The target is a thioesterase from Salinicoccus.

Target sequence: METIKTENGVVIEYPAGCGNAPRKFFLVEAVAAVLEKDGPFLEGAVTEEAQLPEIPGDIEKITMNSIITHGKDAAMECTLHFQSRASLEAGIFVTFKSAGKNVIRRVNIFRKAAE

Starting antibody Fv, numbered sequentially along each chain: VH: QVQLVQSGAEVKKPGSSVKVSCKASGGDFSKFSIGWVRQAPGQGLEWVGSVRVRYDMANYARKFQGRVTITADKSSNIAYMELTSLRFEDTAVYYCARVNYRRDRDDDSSESLYIDVWGQGTTVTVSS VL: QSALTQPPSASGSPGQSVTISCTGTYNDVEDFDAVSWYQQHAGKVPKLMIFEDSKRPSGVPDRFSGSKSGNTASLTVSGLQAEDEADYYCSSPSDLGYHMVFGGGTKLTVL

This is the structural model for those sequences.
Amino acid sequence: METIKTENGVVIEYPAGCGNAPRKFFLVEAVAAVLEKDGPFLEGAVTEEAQLPEIPGDIEKITMNSIITHGKDAAMECTLHFQSRASLEAGIFVTFKSAGKNVIRRVNIFRKAAE
Amino acid sequence: QVQLVQSGAEVKKPGSSVKVSCKASGGDFSKFSIGWVRQAPGQGLEWVGSVRVRYDMANYARKFQGRVTITADKSSNIAYMELTSLRFEDTAVYYCARVNYRRDRDDDSSESLYIDVWGQGTTVTVSS
Amino acid sequence: QSALTQPPSASGSPGQSVTISCTGTYNDVEDFDAVSWYQQHAGKVPKLMIFEDSKRPSGVPDRFSGSKSGNTASLTVSGLQAEDEADYYCSSPSDLGYHMVFGGGTKLTVL
């Protein structure tokens, strides 16, 4: 696992080797941009209809356990770690506008039910 | 006005490593993307890779993957490129550069990546 | 873009116009994204002349113009002057916008 830290202090862990895969690398950057509310990045990278998810203010770390990409589609298995509550596991599915551009058209989040 | 000032020339032996620095002044370095471009004697321009300074996240051209590390230090306004396992063909002038990226989410043909500020170049000579 | 092709040389007389081509790939899978052009005098640092196909940065004379159609971008230098003698490189994004690809360069000679 490799890590980055956002300017607002959230740690992002992600699989090694994403720097060799431009689509996966973009997804790591997009997660960071969402956490930081990086408007300029997101304006060019996400369509209006995509409607990005609301991010809980108490996230301290996101572990991107796996990132899978194929054509216009991607999926990420993530664990969200919070300051004072139990971690949440989520599947995040992304559809890009095209296979050749890093423009997100749709984001769907599926959360694992509490045990 | 943004300026990029690079470290001085280096003479290295095959199999060794070189680390070139690139100090930025002017502008907000944390918002920059710093690219590295090399030029062997009498040859054209060749892309090496870049770093998004904000996150210290680097991306490398396939030819250099496994041998290059590109980093950025926001506190000092310095970007670095380290190339390992040097070969004779790595003899070149290495430029750092500020890279601009633009994308129109509504126009697939409008993606743009260009260099508006170049460092002065660092000559790396690999010889026995 | 995986590769850009430029003629190795071009020439013209003072006062005339020269066009340098930059050929990329444009098909159902790959777009020919925005092109930038760089001028490099012998022994000097490259300088941005054109970005986003046709835009000039401040300080670049309007006798330098760029265009792109289909799989070909063009840099036109009008009113040629002796100082225009240099190498010219085109560039376009590759690898989903994370890398730049450069053409092989065109040596422009002013006769």

Every structure and binding effect described here is a model's prediction, a plausible guess rather than a measurement.

## Variant 1

Heavy-chain Tyr55Val and Arg105Gly are combined with light-chain Asp31Tyr. Tyr55, in CDR-H2, lies against target Ile4 and Ala32 and hydrogen-bonds to Glu36. Arg105, in CDR-H3, forms a salt bridge with target Glu48 and hydrogen bonds with Val46 and Lys97. Asp31, in CDR-L1, pairs with target Lys101.

The modelled interface deteriorates sharply, and the starting Fv remains the working design. The model cannot place this variant reliably. Polar bonds are removed from separate patches at once, so no single swap can be blamed.

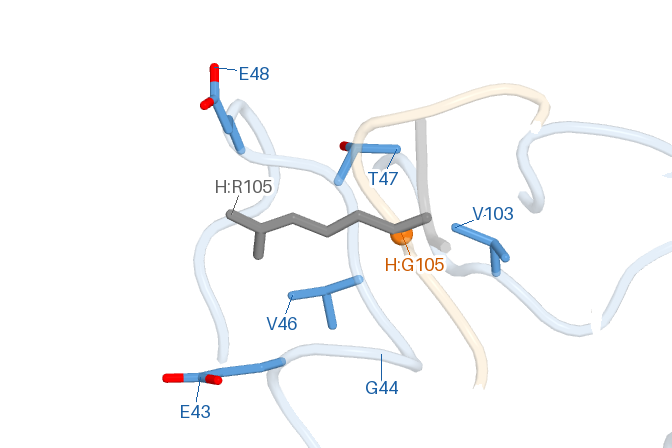
Heavy-chain Arg105Gly near target Val46, Thr47 and Glu48, with the old side chain in gray, the new residue in orange and target residues in blue. Dashes in these pictures mark polar contacts in a single prediction; the text counts only contacts that most of the models share.

## Variant 2

Light-chain Leu96Asp is tried alone. This CDR-L3 leucine sits between target Pro22 and Arg23, on a helix, and Gly100 and Asn102, on a loop. Its backbone hydrogen-bonds to Asn102.

The swap is computed to be strongly unfavorable and is dropped. No dependable binding mode emerges. Despite the nearby target arginine, the site probably needs bulk and nonpolar surface, and a short carboxylate would be costly to shield from water there.

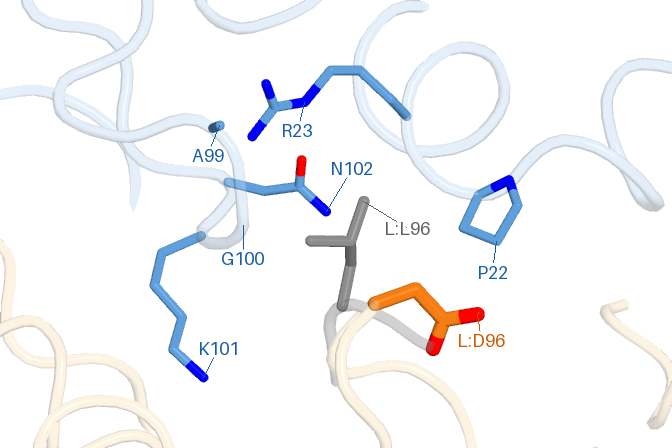
Light-chain Leu96Asp among target Pro22, Arg23, Gly100 and Asn102.

## Variant 3

This variant carries heavy-chain Arg103Gly and Asp108Tyr with light-chain Tyr98Phe. In CDR-H3, Arg103 touches target Gly44, Asn102 and Val103 and hydrogen-bonds to the Asn102 backbone, while the backbone of Asp108 bonds to target Lys101. Tyr98, in CDR-L3, rests against target Pro22, Phe25 and Phe26 and hydrogen-bonds to Glu29 and the Phe26 backbone.

It underperforms badly in silico and is discarded, its placement too uncertain to show new contacts. Phenylalanine lacks the hydroxyl that makes tyrosine's side-chain hydrogen bonds, and glycine gives up arginine's entire reach. Either loss could matter, as could the added bulk at heavy-chain 108.

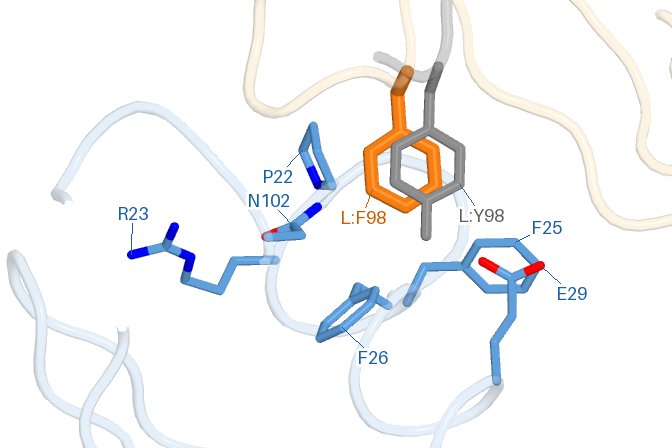
Light-chain Tyr98Phe beside target Pro22, Phe25, Phe26 and Glu29.

## Variant 4

The swaps are heavy-chain Arg54Phe, Tyr55Ser and Arg105Thr. Arg54, in CDR-H2, forms salt bridges with target Glu7, Glu36 and Asp38. Next to it, Tyr55 covers target Ile4, Ala32 and Glu36, and Arg105 reaches target Val46 through Glu48.

The predicted effect is strongly negative, so the working design stands. The complex has no well-defined arrangement. A phenyl ring cannot balance an acidic cluster and serine cannot fill the space of a tyrosine, so CDR-H2 plausibly loses much of its hold, although the threonine may also contribute.

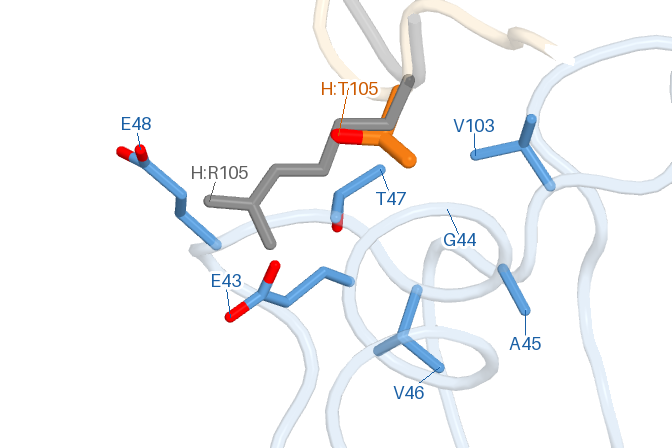
Heavy-chain Arg105Thr facing target Gly44, Val46, Thr47 and Glu48.

## Variant 5

Light-chain Leu96Tyr is the only swap. The leucine spans target Pro22, Arg23, Gly100 and Asn102, with a backbone hydrogen bond to the last of these.

The modelled interface improves, and this becomes the working design. The tyrosine keeps those neighbors, adds target Lys101, and hydrogen-bonds to the Ala99 backbone, while the bond to Asn102 goes. Elsewhere, heavy-chain Arg103 now touches target Phe26, and heavy-chain Glu111 gains a salt bridge with target Lys101. A large ring with a polar tip seems to suit this gap, filling it more fully than leucine without bringing aspartate's charge.

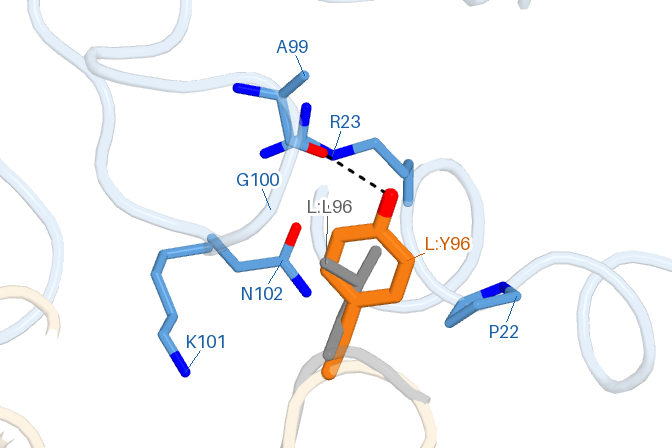
Light-chain Leu96Tyr between target Pro22 and Arg23 and the target loop from Ala99 to Asn102.

## Variant 6

Heavy-chain Tyr55Asn is paired with heavy-chain Arg105Ile. Tyr55 contacts target Ile4 and Ala32 and bonds to Glu36. In the working design, Arg105 touches target Thr47 and Glu48 and hydrogen-bonds with Val46 and Lys97.

The pair is predicted to be very harmful and is not kept. The model settles on no trustworthy complex. Asparagine can hydrogen-bond but lacks tyrosine's length and flat surface, and branched isoleucine may fit poorly where a flexible side chain lay. As before, these positions change together, so their effects cannot be separated.

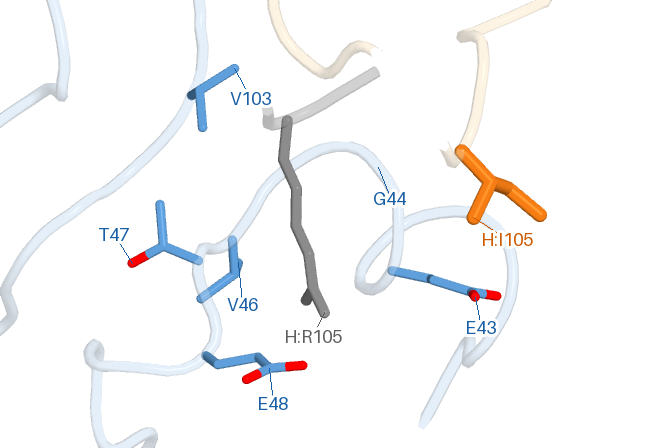
Heavy-chain Arg105Ile, laid onto the earlier design's pose, near target Val46, Thr47 and Glu48.

## Variant 7

Here heavy-chain Ser30Thr and Tyr55Gly join light-chain Tyr98Arg. Ser30, in CDR-H1, only grazes target Glu7. Tyr55 lies over target Ile4, Ala32 and Glu36, and Tyr98 meets the target helix at Pro22, Phe25, Phe26 and Glu29.

In silico the variant falls far behind the working design and is set aside. Its docking is unresolved. Losing both aromatic rings is a likelier cause than the mild change at the interface's edge. Arginine could in principle pair with target Glu29, but would probably match the neighboring phenylalanines less well than tyrosine does.

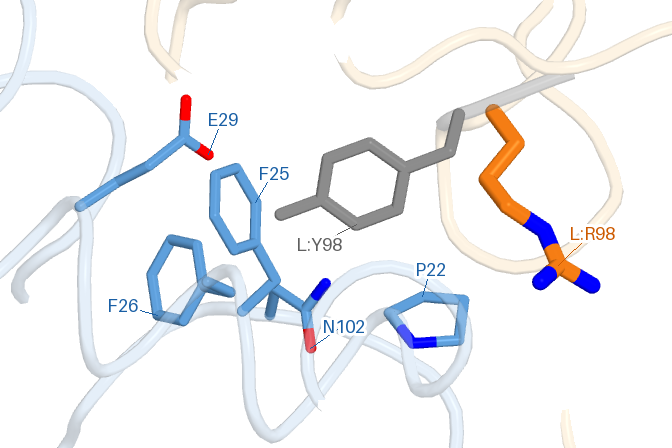
Light-chain Tyr98Arg next to target Pro22, Phe25, Phe26 and Glu29.

## Variant 8

Heavy-chain Asn59Tyr and Arg105Met are made together. Asn59, in CDR-H2, touches target Phe25 and hydrogen-bonds to the Gly19 backbone. Arg105 runs along target Val46, Thr47 and Glu48 and also bonds to Lys97.

The combination is computed to be favorable, and both swaps enter the working design. Tyr59 lies against target Gly19, Pro22 and Phe25, while Met105 meets target Gly44, Val46, Thr47 and Val103. Heavy-chain Arg103 shifts from target Phe26 and Ala45 toward Val103 and bonds to the Gly44 backbone. The backbone of heavy-chain Ser109 gains a bond to target Lys101.

Both swaps trade hydrogen bonds for nonpolar contact, which may explain the gain, though neither is isolated. Arg105 is evidently replaceable, which points suspicion at the loss of Tyr55 in the earlier variants that changed both.

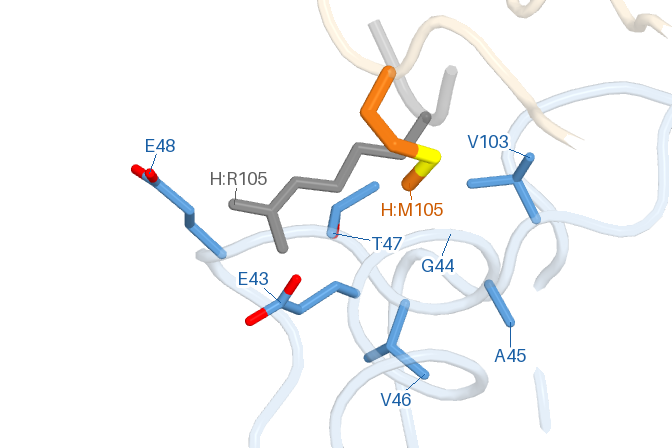
Heavy-chain Arg105Met near target Gly44, Val46, Thr47 and Val103.

## Variant 9

This variant combines heavy-chain Arg52Tyr and light-chain Asp31Arg. Arg52, in CDR-H2, forms a salt bridge with target Glu29 and leans against Phe41. Asp31 is paired with target Lys101.

The predicted effect is large and negative, and neither swap is retained. No reliable pose is found. Both changes plausibly upset the charge match: one removes a positive partner from a glutamate, and the other sets a positive charge beside a lysine.

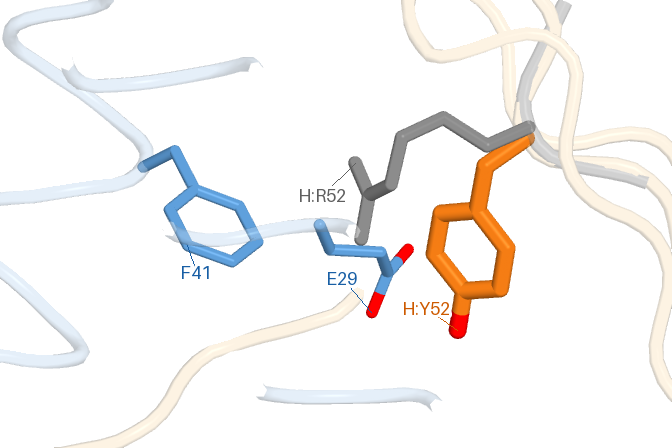
Heavy-chain Arg52Tyr, laid onto the earlier design's pose, with target Glu29 and Phe41.

## Variant 10

Heavy-chain Arg52Asp reverses the charge of the residue that pairs with target Glu29 and touches Phe41.

This single swap is predicted to be severely harmful, leaving the working design unchanged. The model no longer finds a convincing complex. Aspartate would likely repel target Glu29 and be too short to reach Phe41. Together with the tyrosine variant, this suggests that the position needs a long, positive side chain.

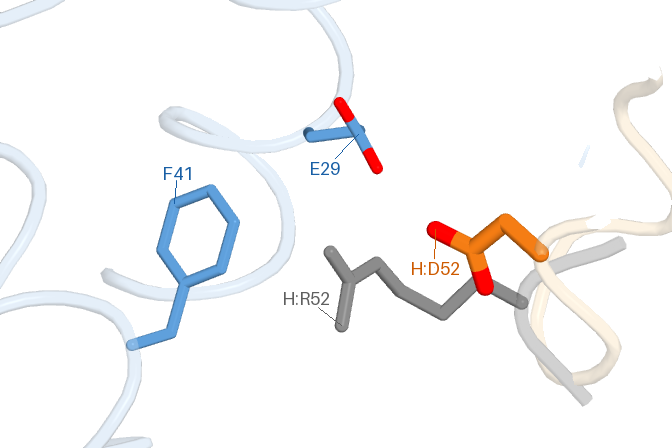
Heavy-chain Arg52Asp with target Glu29 and Phe41.

## Variant 11

The one swap is heavy-chain Arg103His. The arginine hydrogen-bonds to the backbones of target Gly44 and Asn102 and touches Val103.

The modelled interface deteriorates greatly, and the arginine stays. Histidine keeps only the contact with target Val103, and heavy-chain Ser109 loses its backbone bond to target Lys101. The shorter ring apparently cannot tie the two target segments together as arginine's long side chain and multiple donors do. The earlier glycine variant is consistent with that reading.

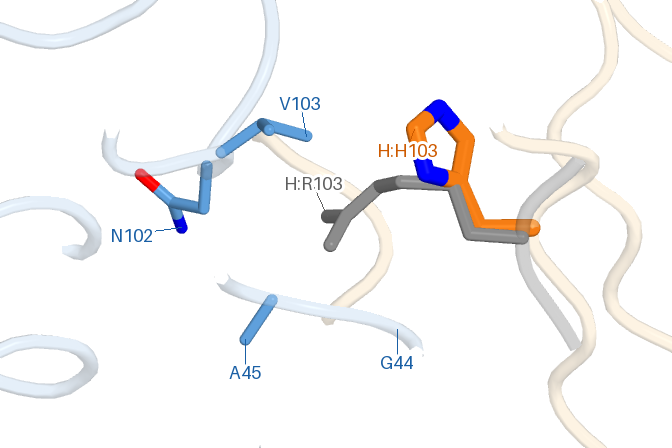
Heavy-chain Arg103His among target Gly44, Ala45, Asn102 and Val103.

## Variant 12

Heavy-chain Asp56Asn is tried with light-chain Ala34Tyr and His99Thr. These sit in CDR-H2, CDR-L1 and CDR-L3 respectively, and none makes lasting contact with the target.

The set is predicted to be harmless but offers no clear gain, so it is not adopted. The new residues also stay clear of the target, which probably explains the neutral result. Heavy-chain Glu111 gains a salt bridge with target Lys101, while heavy-chain Ser109 loses that lysine and heavy-chain Met105 loses target Val46.

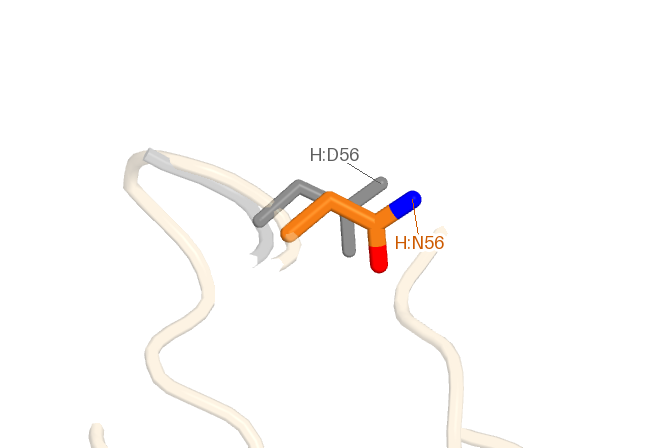
Heavy-chain Asp56Asn, with no target residue close enough to be drawn.

## Variant 13

Heavy-chain Ser109Asp and Glu111Asp, both in CDR-H3, come with light-chain His99Thr. Ser109 and Glu111 both touch target Lys101, the serine also through a backbone hydrogen bond. His99 has no stable target partner.

This variant outperforms the working design in silico and replaces it, carrying all three swaps forward. Asp109 keeps the backbone bond, touches target Val103 and forms a salt bridge with target Lys97. Asp111 pairs with target Lys101, while heavy-chain Met105 slips off target Val46. Thr99 still makes no steady contact. Better charge pairing with the target's lysine-bearing loop is the likely reason, though the individual shares are unknown.

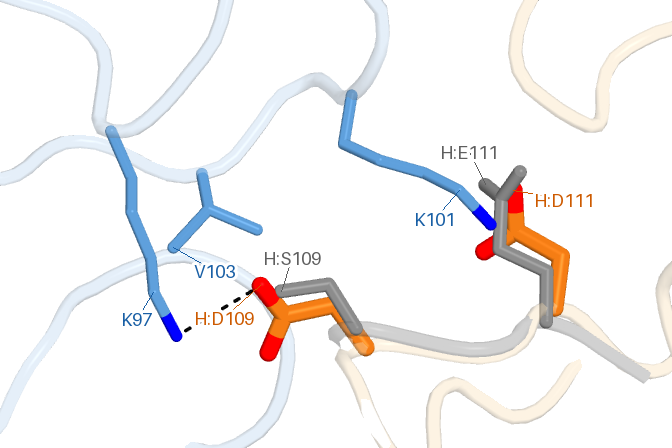
Heavy-chain Ser109Asp and Glu111Asp with target Lys97, Lys101 and Val103.

## Variant 14

Heavy-chain Met105Arg restores the starting residue, alongside light-chain Tyr96Gly. Met105 rests against target Gly44 and Val103. Tyr96 fills the space between target Pro22 and Arg23 and the loop from Ala99 to Asn102.

The pair is computed to be unfavorable and is left out. Arg105 regains its salt bridge with target Glu48 and hydrogen-bonds with Glu43, Val46 and Lys97, but Gly96 only brushes target Pro22 and Asn102. Among other shifts, heavy-chain Arg103 loses its bond to target Gly44. The emptied space at light-chain 96 probably outweighs the arginine's new bonds, although the swaps are not tested apart.

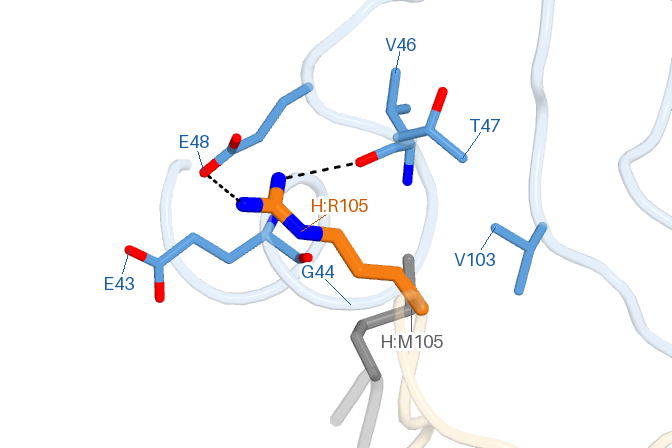
Heavy-chain Met105Arg near target Glu43, Gly44, Val46, Glu48 and Val103.

## The resulting design

Variant 13 is the best overall, with a confidently modelled interface and a large predicted improvement over the start. It carries heavy-chain Asn59Tyr, Arg105Met, Ser109Asp and Glu111Asp, and light-chain Leu96Tyr and His99Thr.

Final sequence: VH: QVQLVQSGAEVKKPGSSVKVSCKASGGDFSKFSIGWVRQAPGQGLEWVGSVRVRYDMAYYARKFQGRVTITADKSSNIAYMELTSLRFEDTAVYYCARVNYRRDMDDDDSDSLYIDVWGQGTTVTVSS VL: QSALTQPPSASGSPGQSVTISCTGTYNDVEDFDAVSWYQQHAGKVPKLMIFEDSKRPSGVPDRFSGSKSGNTASLTVSGLQAEDEADYYCSSPSDYGYTMVFGGGTKLTVL

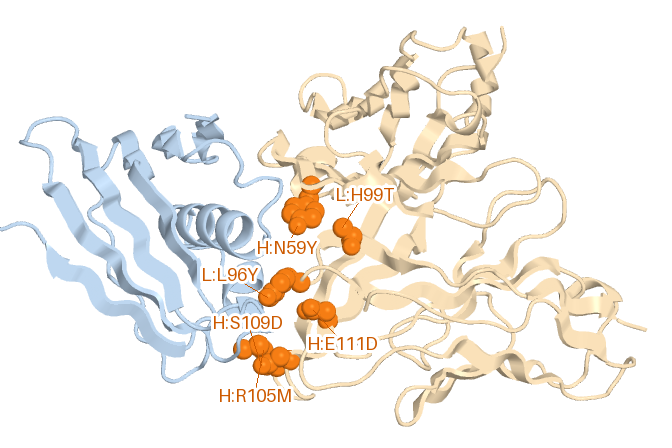
The whole final complex, with the target in pale blue, the binder in pale orange and side chains that differ from the start as orange spheres.

## What the predictions favor

The predictions favor opposite charges on two sides of the site. Heavy-chain Arg52 and Arg54 meet the target's acidic Glu7, Glu29, Glu36 and Asp38, while heavy-chain Asp109 and Asp111 and light-chain Asp33 meet target Lys97 and Lys101. Heavy-chain 103 appears to need arginine's reach to bond with the backbones of target Gly44 and Asn102.

Around target Pro22, Phe25 and Phe26, they favor tyrosines at light-chain 96 and 98 and heavy-chain 59, supported by heavy-chain Met57. Heavy-chain Tyr55, over target Ile4 and Ala32, also looks worth keeping, though it is never changed alone. Heavy-chain 105 accepts a long, flexible side chain, whether methionine or arginine.

The clearest things to avoid are an acid at heavy-chain 52 or light-chain 96 and a shorter residue at heavy-chain 103. Combined swaps also argue against removing the interface tyrosines or placing a positive charge beside target Lys101.